Engineer: How does an antibody grip a site that mixes exposed backbone, hydrophobic patches and acidic side chains? The target is the K(+)/H(+) antiporter NhaP2 from Planctomycetes bacterium Poly30, possibly just one domain: MGEIDGDLLLFHIDSSVLACDGAIRDLHLPEGASIALIVRGPKLLAARGHTILREDDQVYVFSQHEERALVTLIFGQPKEV

The starting Fv is: VH: QVQLVQSGAEVKKPGSSVKVSCKASGGTSSNYYLIWVRQAPGQGLEWMGRINSNSGAANYAQKFQGRVTITADKSTTTAYMELSSLRSEDTAVYYCARLGLTYEDGLRYDWGQGTLVTVSS VL: DIQMTQSPSTLSASVGDRVTITCRASQSIDELLAWYQQKPGKAPKLLIYKADTLQSGVPSRFSGSGSGTEFTLTISSLQPDDFATYYCQQLNSDPYTFGQGTKLEIK

Computed backbone of the complex, before any changes:
Amino acid sequence: MGEIDGDLLLFHIDSSVLACDGAIRDLHLPEGASIALIVRGPKLLAARGHTILREDDQVYVFSQHEERALVTLIFGQPKEV
Amino acid sequence: QVQLVQSGAEVKKPGSSVKVSCKASGGTSSNYYLIWVRQAPGQGLEWMGRINSNSGAANYAQKFQGRVTITADKSTTTAYMELSSLRSEDTAVYYCARLGLTYEDGLRYDWGQGTLVTVSS
Amino acid sequence: DIQMTQSPSTLSASVGDRVTITCRASQSIDELLAWYQQKPGKAPKLLIYKADTLQSGVPSRFSGSGSGTEFTLTISSLQPDDFATYYCQQLNSDPYTFGQGTKLEIK
């Protein structure tokens, strides 16, 4: 049984986490992680380097398994499905 | 590399307040937590709280809730920790630290030199 | 709060020894564990983060392992510079609690 090396994680952005109010490029995401998309209220936003994440954003992050710890440090604990 | 320089040692009376500064120089434009940790003489490290460098949102350990305030001034790259209603048990070295990520090194955790606060009557 | 318990509290060893220090979390912290070295009068120095990832500039004789609730720091061949106090810290949730420390003394 082959498994994909990675998870698609969902984060609700809290004001205190490292990700909040910073530009994506300034988060210095590890090489094995990428923001797939951002849901802000009723809108879907593209994840560009200059994009600022804000409190209450729902952020979908692809993360290789080895990068999960650092991703959690940046975004907090992921939401359960 | 980031250097964190803290304000000098202080001697305080019980019931007063102390405000310790932590100025960053060098470094990058990355997001970071600024963290305050203290260490009583002969004791271990105790996490007090953190502040998100961009949002300004702070979280505190419950032990210090209501007595500690952590703030940051982005224009001067200086953070502050104020502890009120001081008691002799608050005698400790107070450290600031920056926790963040870089592309080169992964996690960075840079510490200030520490500030001794002595509370005595 | 997540409690972090280190063992032993004090460890006596000789240069060249292999030493192991353990850290136990009261609940799972996945791999969000850092190890620090502290010498008297100095700020802590980060050795390892993410449980097993060596910080840049740290000698390869240091290594870390574990996940969940049980973690170890190993020094494969103890050097004179390694006599210090070692702390673990969880980075999973506020407050980012430390272990109580392990003092590594020369025998």

Analyst: It has to cover the hydrophobic patches without stranding polar groups. All structures and outcomes here are computed, with no experiment to confirm them. Numbering is sequential along each chain; H: and L: mark the antibody's heavy and light chains, and unprefixed residues are the target's.

Engineer: Tighter or looser predicted binding after H:Asn54→Glu + H:Ser55→Leu + L:Asn92→His?

Analyst: Much looser. Originally, both CDR-H2 residues lie against Asp21, H:Ser55 hydrogen-bonds to the Ser15 backbone, and L:Asn92 bonds to Gln77. The variant cannot be placed reliably, though glutamate beside Asp21 suggests repulsion.

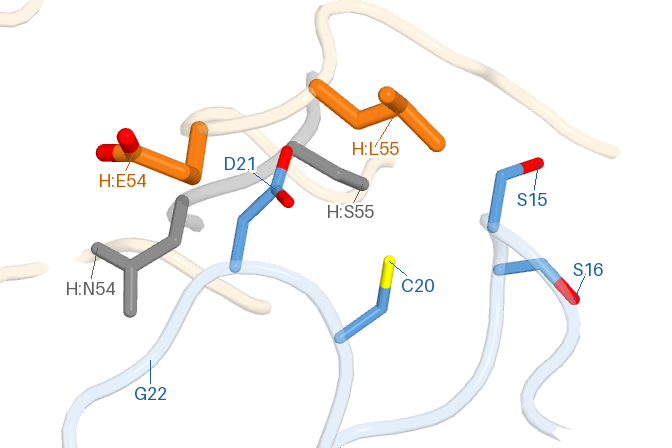
H:Ser55→Leu and H:Asn54→Glu overlaid on the earlier pose near Ser15 and Asp21, with old side chains gray, new ones orange and target residues blue. The close-ups each come from a single predicted structure, whose polar contacts are dashed; the text counts only contacts that most of the models share.

Engineer: Should L:Glu31→Met + L:Leu91→Ser go into the affinity-maturation round?

Analyst: Optional; predicted binding seems unaffected. L:31 only grazes Ala69 either way, and L:91 loses a marginal touch on Leu73, which H:Leu99 now meets. The start remains the running best.

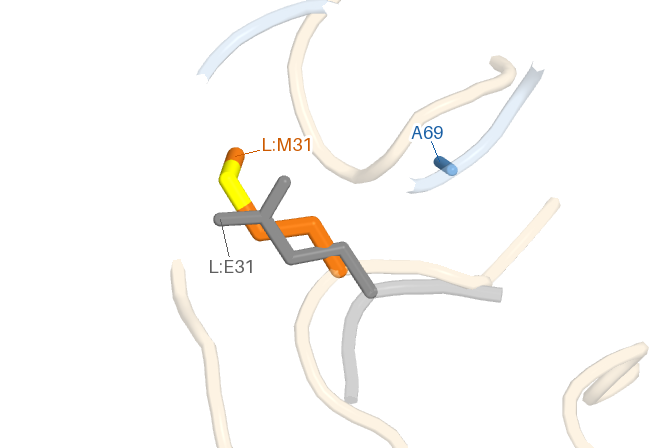
L:Glu31→Met beside Ala69.

Engineer: Quick sanity check on H:Arg50→Gln + H:Leu107→Ile + L:Leu32→Asp: gain, loss, or wash?

Analyst: A large predicted loss, with no dependable pose. H:Arg50 normally hydrogen-bonds to Ser16, L:Leu32 covers Ala69 and Thr72, and H:Leu107 skims Leu73. Glutamine may fall short, and aspartate may suit that helix face poorly.

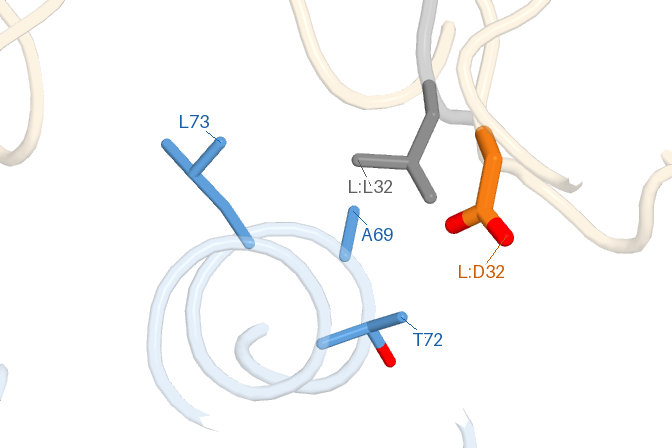
L:Leu32→Asp near Ala69, Thr72 and Leu73.

Engineer: Does H:Tyr33→Phe + H:Tyr103→Gly + L:Asn92→Lys compromise binding relative to the running best?

Analyst: No, it is a predicted improvement and becomes the running best. H:Phe33 still meets Val17 and Leu18, without tyrosine's hydrogen bond. In CDR-H3, H:Gly103 gives up a bond to the Arg25 backbone but bonds to His28 through its own backbone. L:Lys92 only brushes Gln77. Shedding the H:103 ring may help, but no swap is isolated.

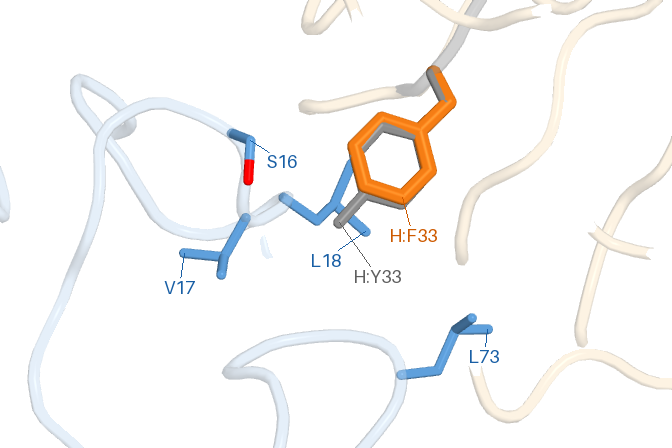
H:Tyr33→Phe beside Val17 and Leu18.

Engineer: State whether H:Tyr32→Trp + L:Lys50→Asn is favourable or unfavourable for binding.

Analyst: Unfavourable, by prediction. Either ring at H:32 hardly reaches Leu18. L:Asn50 keeps the Leu70 contact but loses the salt bridge to Glu67, the likelier cost.

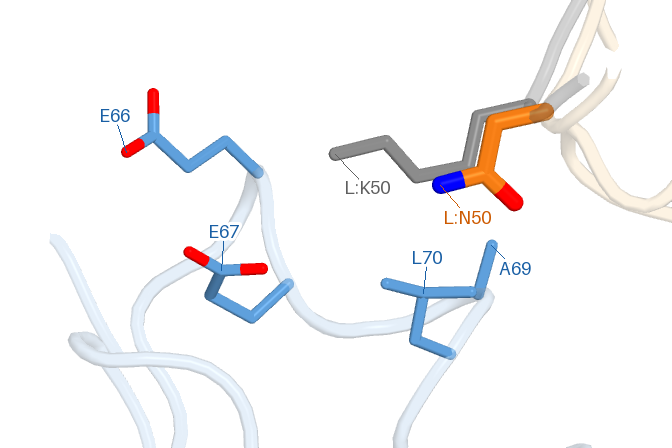
L:Lys50→Asn near Glu67 and Leu70.

Engineer: Does H:Asn31→Lys + H:Gly103→Gln + L:Leu91→Asp undermine what the running best already does well?

Analyst: Yes, severely in the prediction, which finds no trustworthy pose. H:Asn31 otherwise bonds to the Leu18 and Asp26 backbones, and H:Gly103 to His28. Longer side chains might crowd those spots, and L:Asp91 would bring charge near hydrophobic Leu73.

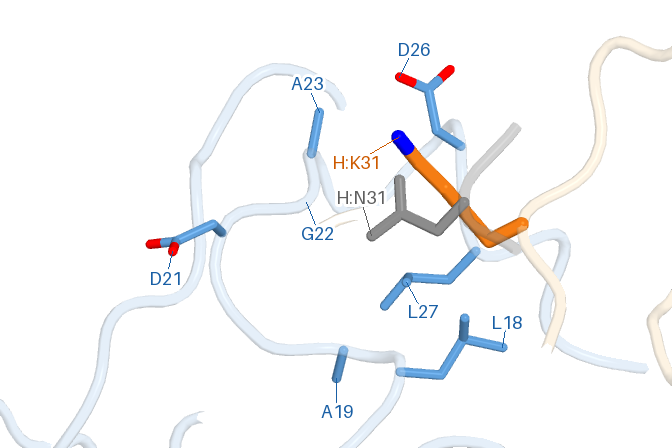
H:Asn31→Lys near Leu18, Asp26 and Leu27.

Engineer: Tighter or looser after H:Ser55→Val + H:Leu101→Thr + L:Glu31→Arg?

Analyst: Much looser, as modelled. Valine has no hydroxyl for the Ser15 backbone. H:Thr101 keeps Ile74 and bonds to the Leu27 backbone but lets go of Leu70, and H:Gly103 loses its His28 bond. L:31 stays peripheral, so the heavy-chain swaps look more responsible.

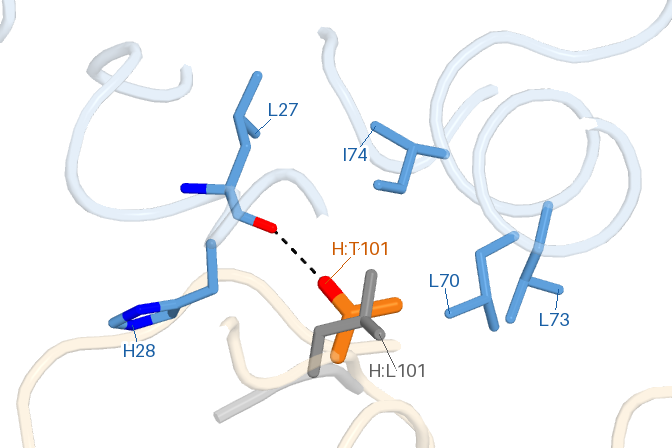
H:Leu101→Thr among Leu27, Leu70 and Ile74.

Engineer: Should H:Arg50→Lys + L:Leu32→Phe go forward for maturation?

Analyst: No; it seems to weaken predicted binding. L:Phe32 reaches Thr72 as well as Ala69, but H:Lys50 loses the Ser16 backbone bond. Positive charge alone may not replace arginine's reach and hydrogen-bonding geometry.

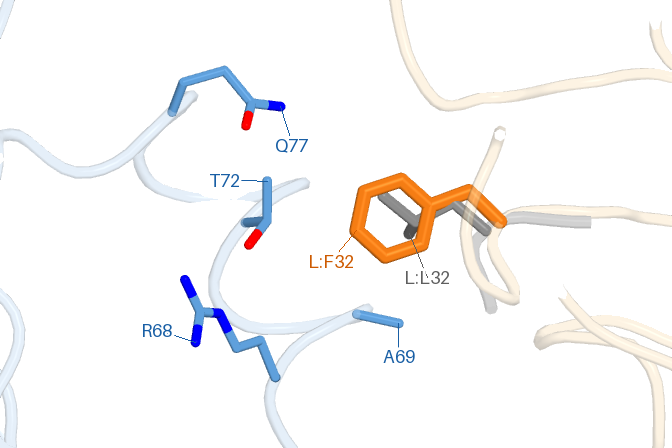
L:Leu32→Phe beside Ala69 and Thr72.

Engineer: Quick check on H:Phe33→Tyr + H:Gly103→Tyr: gain, loss, or wash?

Analyst: A predicted loss. H:Tyr33 bonds to the Leu18 and Leu73 backbones, while H:Tyr103 rests against His28 without glycine's backbone bond. This is the starting design plus L:Lys92, so the earlier gain apparently needs at least one of its heavy-chain swaps.

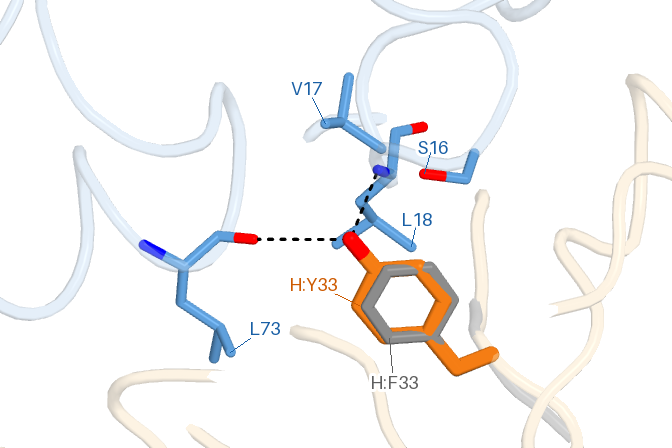
H:Phe33→Tyr near Val17, Leu18 and Leu73.

Engineer: Does H:Asn52→Thr + L:Tyr96→Trp compromise binding relative to the running best?

Analyst: No, it improves the prediction and is carried forward. H:52 moves its hydrogen bond from the Val17 backbone to that of Ser16 and now touches Leu18. In CDR-L3, tryptophan settles against Leu73, which tyrosine scarcely reaches. The extra hydrophobic contact plausibly outweighs CDR-H1's lost bonds to Asp26.

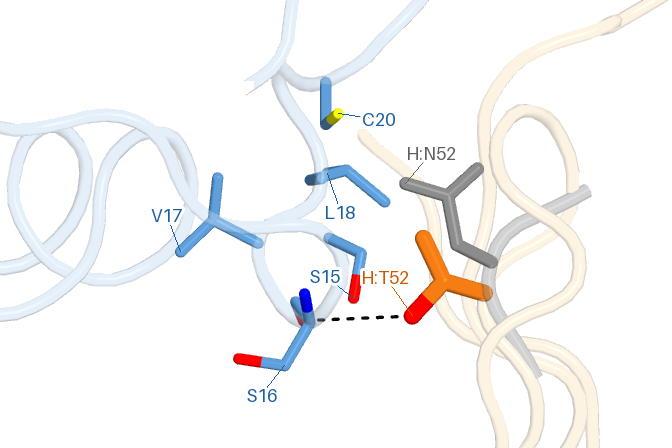
H:Asn52→Thr near Ser16, Val17 and Leu18.

Engineer: Is H:Asn31→Ser + H:Phe33→Tyr + H:Gly103→Pro favourable or unfavourable?

Analyst: Favourable in the model, making it the running best. H:Ser31 gives up the Leu18 bond but pairs backbones with Asp26. H:Tyr33 contacts Val17, Leu18 and Leu73, bonding to the backbones of both leucines. H:Pro103 leans on His28 instead of bonding to it, while H:Ser29 and H:Ser30 pick up bonds there. Since H:Tyr33 also appears in the weaker design with H:Tyr103, that bulky partner may be the liability.

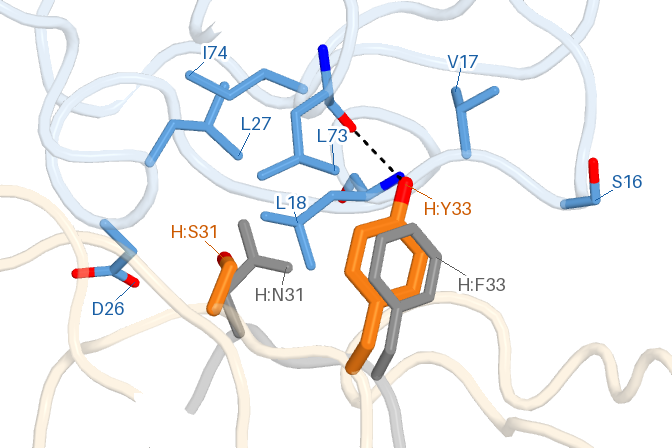
H:Phe33→Tyr and H:Asn31→Ser near Leu18, Asp26 and Leu73.

Engineer: Does H:Tyr33→Phe + H:Leu101→Val + L:Leu91→Val undermine the running best's hold on the target?

Analyst: Yes, it is predicted to. H:Phe33 keeps only Leu18, without backbone bonds. H:Val101 trades Leu70 for Leu27, and L:Lys50 loses its salt bridge. L:91 stays marginal, so the missing hydroxyl and shorter H:101 are the likelier causes.

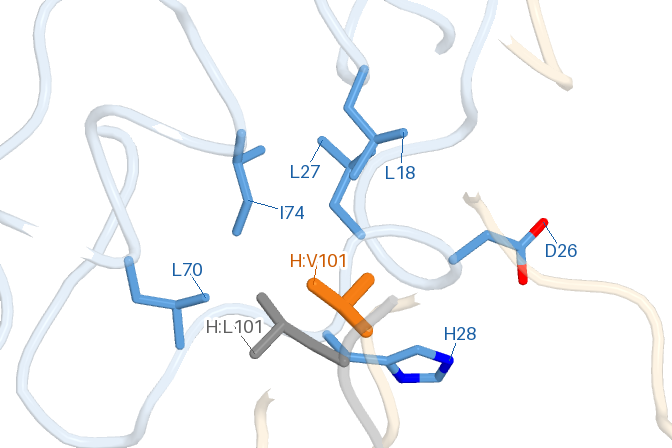
H:Leu101→Val near Leu27, Leu70 and Ile74.

Engineer: Tighter or looser after H:Ser55→Trp + H:Ala57→Leu + H:Asn59→Lys?

Analyst: Neither, really, in the prediction, so the running best stands. H:Trp55 abandons Ser15, Cys20 and Asp21. However, H:Leu57 bonds to Ser15 through its backbone, and both it and H:Lys59 lie against Ser16, which may compensate.

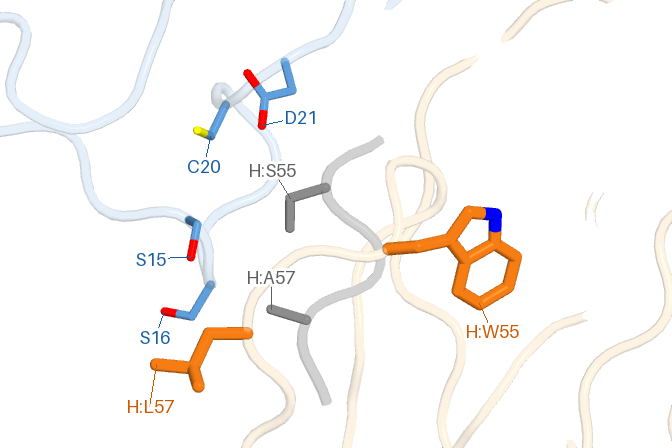
H:Ala57→Leu and H:Ser55→Trp near Ser15, Ser16 and Asp21.

Engineer: Should H:Tyr32→Asn + H:Thr52→Ser + L:Leu32→Glu go into the maturation round?

Analyst: No; predicted binding falls sharply, leaving the pose uncertain. The swaps remove a ring skimming Leu18, trim the threonine touching Ser16, and put an acid where leucine covers Ala69. That acid could clash with the nearby Glu66 and Glu67.

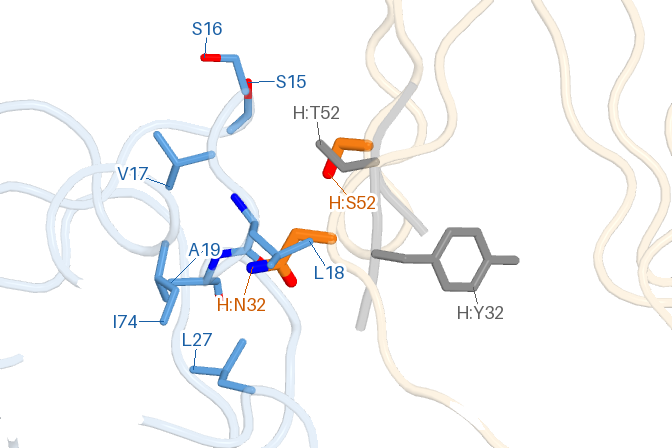
H:Thr52→Ser and H:Tyr32→Asn overlaid on the earlier pose near Ser16 and Leu18.

Engineer: Sanity check on H:Tyr33→His + H:Ser55→Thr: gain, loss, or wash?

Analyst: A computed loss. H:Thr55 preserves serine's contacts. H:His33 keeps Val17 and Leu18 but loses the backbone bonds and Leu73, from which H:Leu99 and L:Trp96 also withdraw. Histidine seems too short to span the gap.

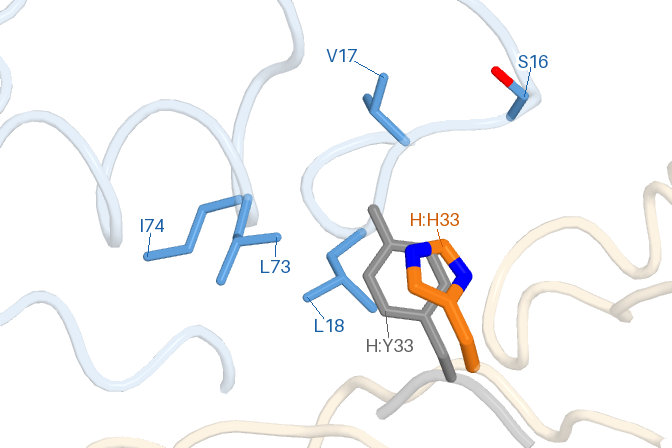
H:Tyr33→His near Val17, Leu18 and Leu73.

Engineer: Does H:Tyr32→Glu + H:Asn54→Asp + H:Leu101→Phe compromise binding relative to the running best?

Analyst: Yes, heavily by prediction, and no reliable placement emerges. H:Asn54 bonds to the Leu18 backbone beside Asp21, where aspartate could be repelled. Phenylalanine might overfill H:Leu101's space among His28, Leu70 and Ile74, while H:Glu32 brings charge near Leu18.

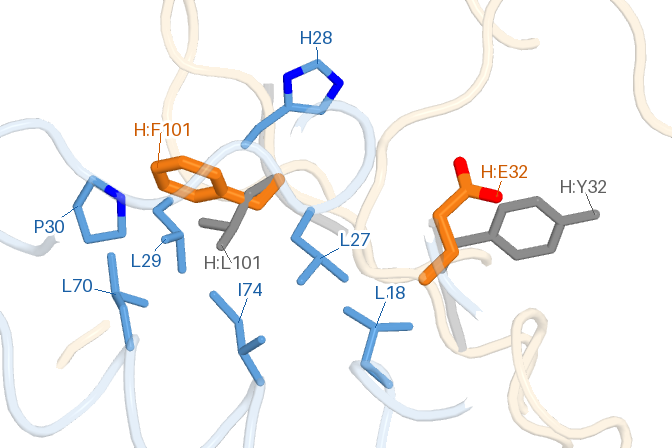
H:Leu101→Phe and H:Tyr32→Glu overlaid on the earlier pose near Leu18, His28 and Ile74.

Engineer: State whether H:Ser29→Thr + H:Tyr32→Arg + H:Leu107→Lys is favourable or unfavourable.

Analyst: Strongly unfavourable as modelled, with the pose unresolved. H:Ser29 bonds to His28 through its backbone, which threonine could also do. H:Tyr32 and H:Leu107 only skirt Leu18 and Leu73, so contacts explain little; charges there might disturb the antibody's own loops.

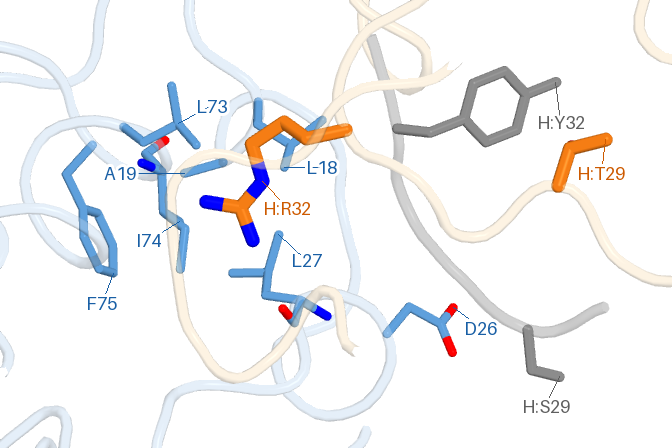
H:Tyr32→Arg and H:Ser29→Thr overlaid on the earlier pose near Leu18, Asp26 and Leu27.

Engineer: Which design is best overall?

Analyst: The one differing from the start by H:Asn31→Ser + H:Asn52→Thr + H:Tyr103→Pro + L:Asn92→Lys + L:Tyr96→Trp. It is predicted to bind far better, with a confidently modelled interface: VH: QVQLVQSGAEVKKPGSSVKVSCKASGGTSSSYYLIWVRQAPGQGLEWMGRITSNSGAANYAQKFQGRVTITADKSTTTAYMELSSLRSEDTAVYYCARLGLTPEDGLRYDWGQGTLVTVSS VL: DIQMTQSPSTLSASVGDRVTITCRASQSIDELLAWYQQKPGKAPKLLIYKADTLQSGVPSRFSGSGSGTEFTLTISSLQPDDFATYYCQQLKSDPWTFGQGTKLEIK

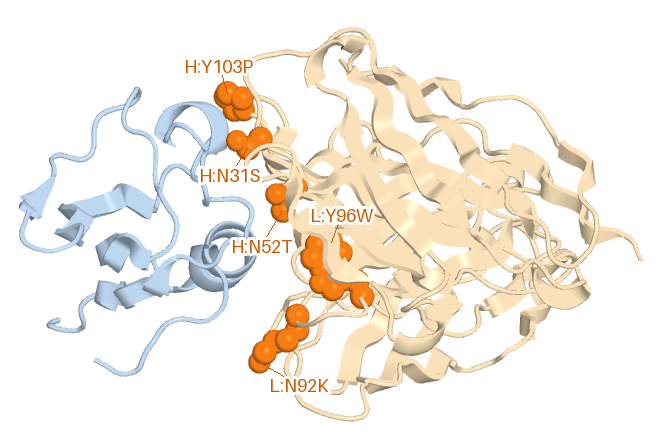
The final complex, with the target pale blue, the binder pale orange and changed side chains as orange spheres.

Engineer: So what does this target want from a binder?

Analyst: The predictions favour hydrogen bonds to its exposed loop backbone, from H:Arg50, H:Asn54 and a small hydroxyl side chain at H:55, with H:Thr52 alongside and H:Tyr33 bridging Leu18 and Leu73. Around Asp26 and His28, they favour compact residues such as H:Ser31 and H:Pro103. The helix face suits hydrophobic cover from H:Leu101, L:Leu32 and L:Trp96, with L:Lys50 pairing with Glu67.

They argue against acids at H:54 or L:32, charges near Leu18 or Leu73, and replacing H:Tyr32 or resizing H:Leu101. Because the swaps come in groups, these preferences remain inferences.